Designing a helical minibinder for a NifU domain-containing protein

A surface that mixes exposed hydrocarbon with charged groups poses a double problem: a binder must cover the nonpolar parts without stripping water from charges it cannot pair. The site here was such a surface, formed by helices and loops of a NIF system FeS cluster assembly NifU C-terminal domain-containing protein from Ktedonobacteraceae.

Target sequence: MQQYQQEHQQRAARIEELLQEVSMFKDAQARSTTEELVQLLLDLYGEGLARMLKLTQRASTTGEALVERFTQDELLASLLLLHGLHPLDIETRVHQALERVRSTPTARNGTVELLEMEEGRIRVRLNGTHGCHSCHASSTSFSTLVEQALREAAPELEEILIEQDSQESRTRIPVTFVPTRRQRDKTR

The starting binder had 66 residues in three helices: MSSSEIVAARRRLLEEAQELARERGGGRRWDRQLIRLAPRLVNSDSPLARLVFALLRLILRRLRSR

Co-folded model of the target and the binder:
């Protein structure tokens, strides 16, 4: 999991480094030829990707659903965005990602609310730790689930701000709360 | 290079690309897509951000000559 992320980062960083080196070639013909080659390869693969999408979408309603699943993969979403082929705008992708989180059984105790969306930045509020004793243990997991879903659906997001319900200080349970000690005699 | 230097360099590159695209009014679909996408990625460490700005630099040479 983390290894795949590092490989992806390393590949992009190496491509960036090589393109910078090409831009510094003293031989103008070598520089120009290399830059044209890169642009032609991008055009070739972009056209191939566009044709695959078109054929997939025309195959059936199932094909349209498959394309939506492509957009939920971080690498594929990045490639679609890079080539201008992503079928959904960022607002739609964010709303769909949040809806999928709301449908997840592990998120049943919590809700997620979109507060703001500005170019590259989004703010969400997580509700559901109020009045639930076990929610504290799952609230860290819930915020990770939300962030991961958003990153997968919209890899172009710059910043994700997660706010939690600030009413936690009002819900403190007194230290003298009596746990299970007398109940055992009756239930066992 | 520090992350603030990288961000500053990206902003300058994007501003120049936007200005050239505005003056020309057209350009290739690729140029427009990179320029549309780049503002969201200026502060990003993602692989997509690295690729977008590397490619933006590459096309900028072509935009300057035309």
């Amino acid at each position: 999991m983390q290894q795949y992320q590092q490989e992806h980062q390393q590949r992009a960083a190496r491509i960036e480094e090589l393109l910078q080196e090409v831009s510094m070639f003293k031989d103008a013909q070598a520089r120009s030829t290399t830059e044209e080659l890169v642009q032609l390869l991008l055009d070739l693969y972009g056209e191939g990707l566009a044709r695959m999408l078109k054929l997939t979408q025309r195959a059936s309603t199932t094909g349209e659903a498959l394309v939506e699943r492509f957009t939920q993969d971080e690498l594929l979403a990045s490639l679609l965005l890079l080539h201008g082929l992503h079928p959904l705008d960022i607002e739609t992708r964010v709303h769909q990602a949040l809806e999928r989180v709301r449908s997840t059984p592990t998120a049943r105790n919590g809700t997620v609310e979109l507060l703001e969306m500005e170019e590259g930045r989004i703010r969400v509020r997580l509700n559901g730790t109020h009045g639930c004793h076990s929610c504290h243990a799952s609230s860290t997991s819930f915020s990770t689930l939300v962030e991961q879903a958003l990153r997968e659906a919209a890899p172009e997001l710059e910043e994700i701000l997660i706010e939690q319900d600030s009413q936690e200080s009002r819900t403190r349970i007194p230290v003298t709360f009596v746990p299970t000690r007398r109940q055992r005699d009756k239930t066992r | 290079m520090s992350s603030s230097e990288i961000v500053a360099a990206r902003r300058r590159l994007l501003e120049e690309a936007q200005e050239l695209a505005r003056e020309r009014g057209g350009g290739r679909r690729w140029d427009r897509q990179l320029i549309r996408l780049a503002p969201r990625l200026v502060n990003s460490d993602s692989p997509l951000a690295r690729l977008v700005f590397a490619l933006l630099r590459l096309i900028l040479r072509r935009l300057r000559s035309r």

All structures and outcomes below were computed, and none was measured in a laboratory. Each trial made one or more replacements in the parent, meaning the best design up to that point.

Trial 1. Replacing Gln33 with Arg, Leu55 with Ile and Arg61 with Trp was predicted to impair binding, so the parent stayed. The hydrogen bond from binder position 33 moved from the backbone of target Leu81 to that of His83. Ile55 only grazed target Leu19 and Leu42, whereas leucine had rested against Leu42 and Leu82. Trp61 lay against target Arg31 but gave up the salt bridge to Glu35. No single replacement could be blamed.

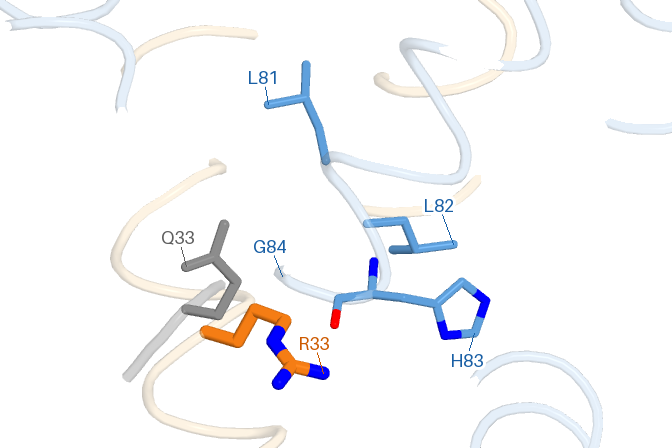
Gln33 to Arg near target Leu81, Leu82, His83 and Gly84, with the old side chain gray, the new one orange and target residues blue. Here and below, any dashes link polar atoms that lie close in one sampled model; the discussion ignores those that don't recur across predictions.

Trial 2. With Pro47 changed to Gln, computed binding went down, and the change was dropped. At the start of the binder's third helix, proline had touched target His8 and Gln9; glutamine reached only His8. A flexible, polar side chain probably fitted here less snugly than a compact ring.

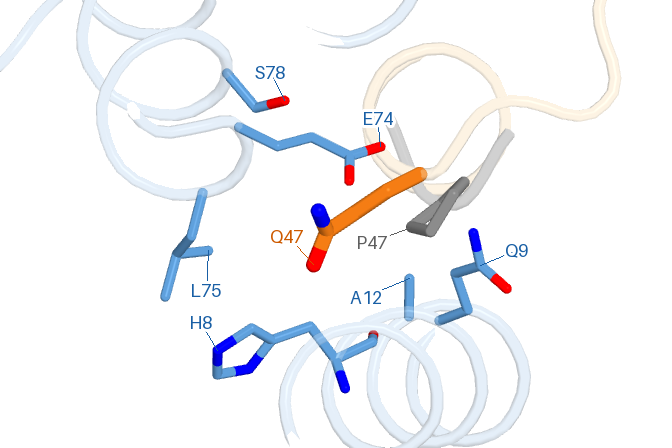
Pro47 to Gln beside target His8, Gln9 and Ala12.

Trial 3. Leu58 to Lys was predicted to impair binding and was not kept. This third-helix leucine had lain against target Glu35, Val38 and Gln39. Lysine still touched Glu35 and Val38 and hydrogen-bonded to Gln39, but binder Arg62 lost its own bond to Gln39. The exchange apparently did not repay bringing a charge near the nonpolar valine.

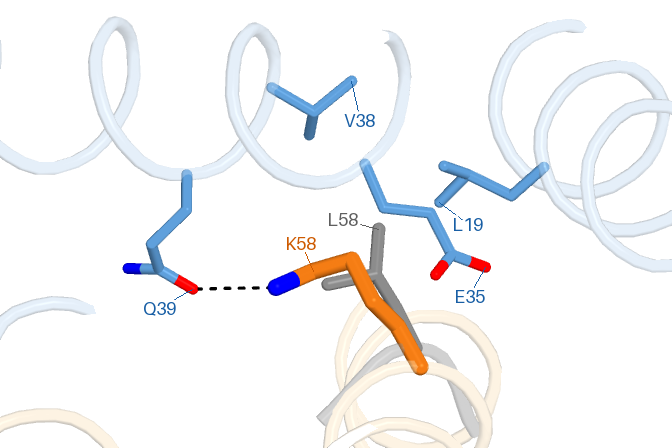
Leu58 to Lys among target Glu35, Val38 and Gln39.

Trial 4. Pro47 to Val raised computed binding, and this design became the parent. Valine kept the contacts with target His8 and Gln9 and added Ala12, suggesting that a small, branched hydrocarbon suited the spot. Elsewhere, binder Arg10 formed a salt bridge with target Glu16, although binder Trp30 lost contact with target Leu82 and His83.

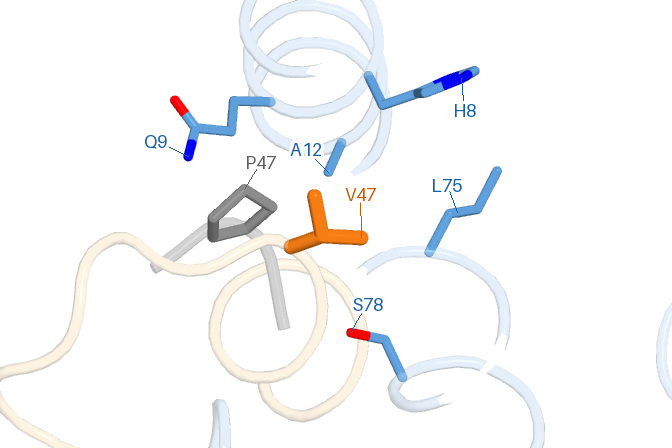
Pro47 to Val beside target His8, Gln9 and Ala12.

Trial 5. When Leu41 became Phe, computed binding fell sharply, leaving the parent in place. In the binder's second helix, leucine had touched target Glu156; the ring met Pro155 instead. Binder Val47 and Leu51 lost target Ala12 and Ile15, respectively, so the extra bulk may have disturbed the seating of the third helix.

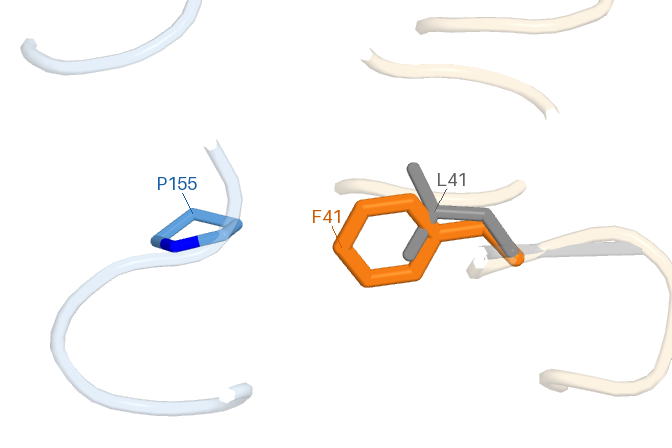
Leu41 to Phe near target Pro155, with the old binder laid onto the new pose.

Trial 6. Arg29 to Tyr, Leu41 to Tyr and Arg57 to Asn were together predicted to impair binding greatly, and were discarded. Binder position 29 had no lasting target contact in either form. Tyr41 touched target Pro155 as well as Glu156, while Asn57 gave up arginine's contact with target Gln20 and only brushed Ser23. The binder shifted, and its Arg10 lost the salt bridge to target Glu16. This fitted the idea that a ring at 41 was too bulky, but did not isolate it.

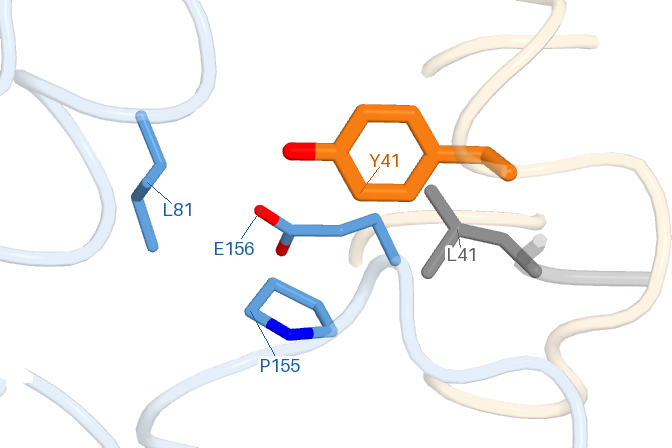
Leu41 to Tyr near target Leu81, Pro155 and Glu156.

Trial 7. Leu55 to Phe was predicted to improve binding and was carried forward. From the middle of the third helix, leucine had reached target Leu42 and Leu82. Phenylalanine retained both and extended to Ile15, Leu19 and Val38. Its broad, wholly nonpolar ring probably filled hydrophobic space that leucine had left open.

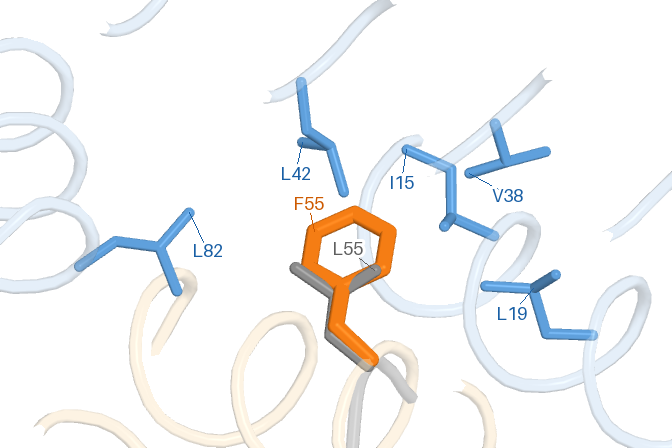
Leu55 to Phe among target Ile15, Leu19, Val38, Leu42 and Leu82.

Trial 8. Changing Arg50 to His left computed binding about the same, and the parent was retained. Both third-helix side chains lay over target Ala12 and Ala13. Histidine added a hydrogen bond to target Glu16, but binder Trp30 lost one to target His83, so gains and losses may have cancelled.

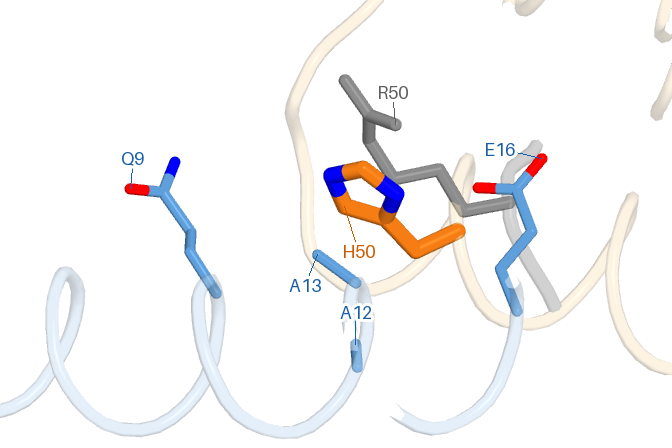
Arg50 to His beside target Ala12, Ala13 and Glu16.

Trial 9. With Leu37 to Phe, Leu60 to Val and Arg61 to Glu, computed binding went up, and all three passed into the new parent. In the second helix, Phe37 settled against target Leu81, Pro155 and Glu156, where leucine had made only glancing contacts. Neither residue at binder position 60 engaged the target consistently. Arg61 had paired with target Glu35 while lying near the like-charged Arg31; Glu61 reversed this, pairing with Arg31 beside the like-charged Glu35. The ring's fuller contact was a plausible cause, though the credit could not be divided.

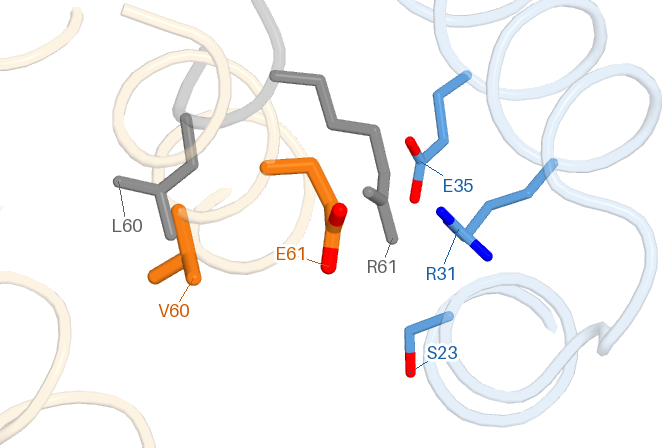
Arg61 to Glu and Leu60 to Val, shown with target Ser23, Arg31 and Glu35.

Trial 10. Arg10 to Ser was predicted to impair binding severely and was set aside. Arginine had reached from the first helix to form a salt bridge with target Glu16, which short, neutral serine could not do. The variant could not be placed reliably on the target. Since the starting design had lacked that bridge too, its loss may not be the whole explanation.

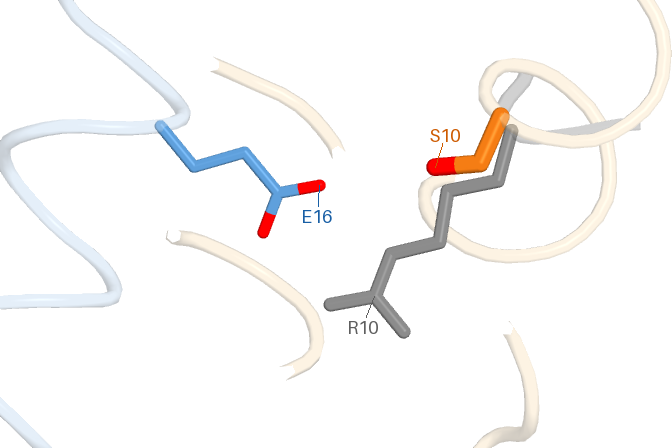
Arg10 to Ser near target Glu16, with the variant laid onto the earlier design's pose.

Trial 11. Leu48 to Ile made no appreciable difference to computed binding, so leucine stayed. Early in the third helix, both isomers touched target Ser78, Leu81 and Leu82. Moving the branch point seemed tolerable when size and nonpolar character were preserved.

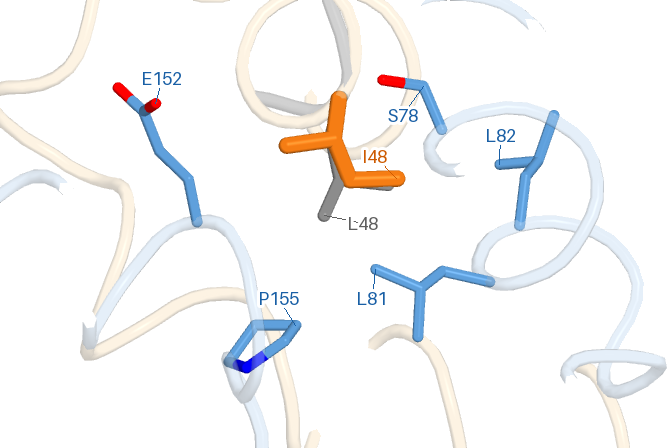
Leu48 to Ile against target Ser78, Leu81 and Leu82.

Trial 12. Computed binding dropped steeply with Leu48 to Val, which was not adopted. Valine kept target Ser78 and Leu81 and touched Pro155, but no longer reached Leu82. Binder Ser44 also lost its hydrogen bond to target Glu152. Because the similarly branched isoleucine had been tolerated, the missing carbon was the likely problem.

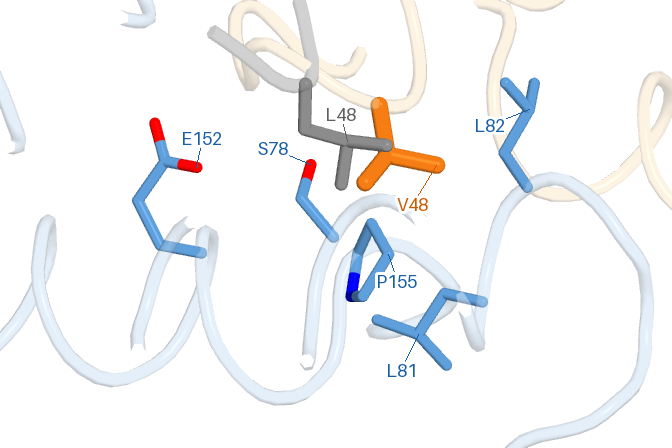
Leu48 to Val near target Ser78, Leu81, Leu82 and Pro155.

Trial 13. Val47 to Glu brought a large fall in computed binding, and the parent stood. Valine by now touched target His8, Gln9, Ala12 and Ser78; glutamate kept only Gln9 and Ala12. Binder Arg10 lost its salt bridge, and binder Gln33 its hydrogen bonds to the target backbone. As with glutamine, a longer polar side chain seemed ill suited here, and partly burying a charge may have added to the cost.

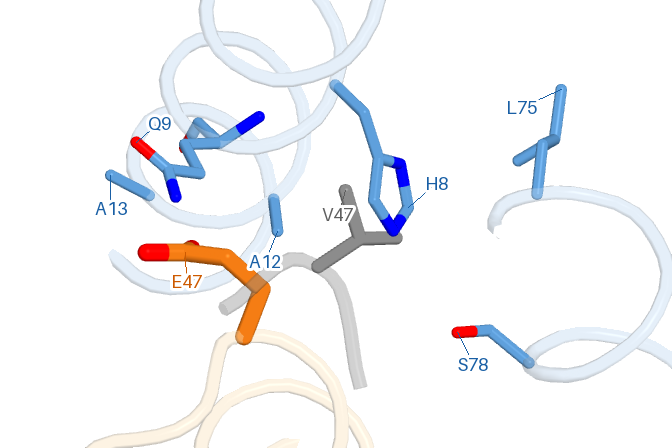
Val47 to Glu near target His8, Gln9, Ala12 and Ser78.

Trial 14. The combination of Arg36 to Lys, Phe37 to Leu and Phe55 to Tyr was predicted to impair binding and went no further. Lys36 lost arginine's contact with target Glu156. Leu37 kept Glu156 but let go of target Leu81 and Pro155. Tyr55 lost target Val38 and brought a hydroxyl into nonpolar surroundings. Any of these could have contributed.

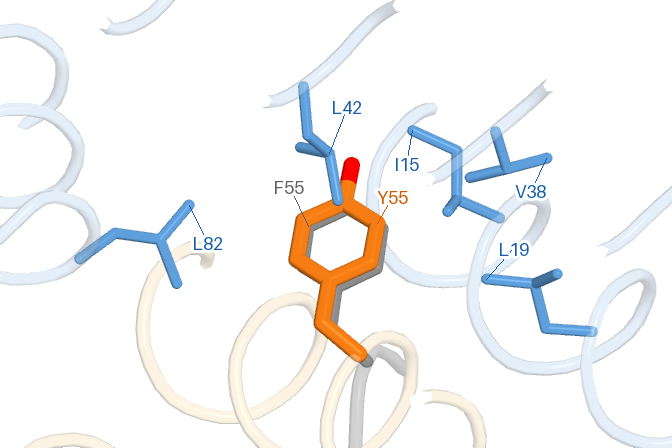
Phe55 to Tyr among target Ile15, Leu19, Val38, Leu42 and Leu82.

Trial 15. Trp30 to His lowered computed binding, and tryptophan was retained. From the second helix, it had rested against target Leu42 and hydrogen-bonded to the backbone of Leu82. Histidine merely skimmed target Leu82 and His83, and binder Gln33 lost its bonds to the target backbone. The smaller ring probably could not span the distance between nonpolar contact and hydrogen-bond partner.

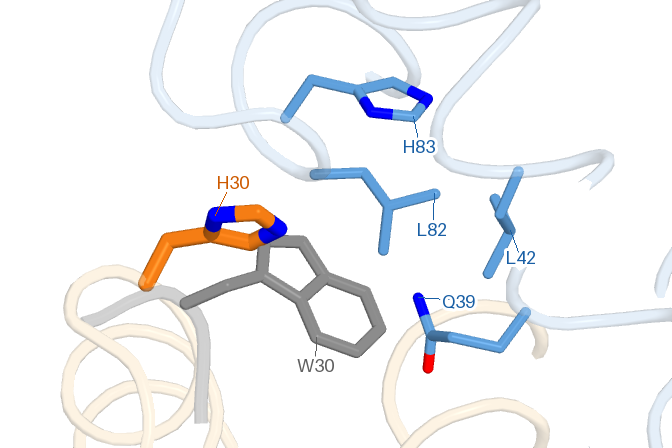
Trp30 to His near target Leu42, Leu82 and His83.

The best design overall came from trial 9 and differed from the start by Phe37, Val47, Phe55, Val60 and Glu61. Its predicted binding was far better than the starting design's, and its interface was modelled with confidence.

Final sequence: MSSSEIVAARRRLLEEAQELARERGGGRRWDRQLIRFAPRLVNSDSVLARLVFAFLRLIVERLRSR

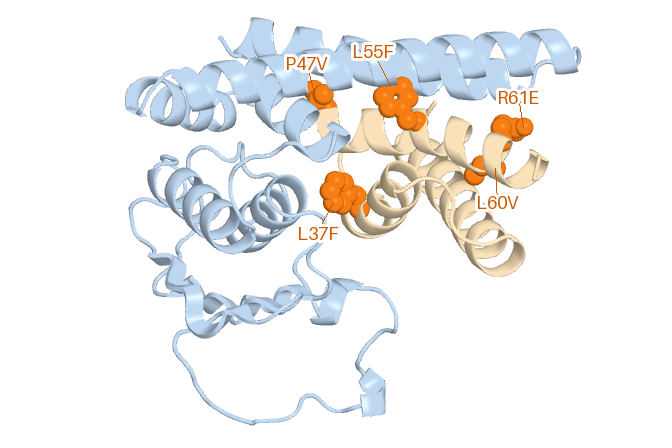
The final complex, with the target pale blue, the binder pale orange and the side chains that differ from the start as orange spheres.

For this target, the predictions favored a well-filled nonpolar center. That meant phenylalanine at binder position 55 against target Ile15, Leu19, Val38, Leu42 and Leu82, leucine or isoleucine at binder 48 to reach target Leu82, and leucine at binder 58 beside target Val38. Binder position 47 suited a compact valine, and 30 a tryptophan. Phenylalanine at binder 37, against target Leu81 and Pro155, was favored only as part of a group, as was glutamate at 61.

Around that center, the predictions favored keeping binder Arg10 opposite target Glu16, while binder position 50 accepted arginine or histidine. They argued against aromatic bulk in place of binder Leu41, glutamine or glutamate at 47, lysine at 58, and smaller side chains at 10, 30 and 48.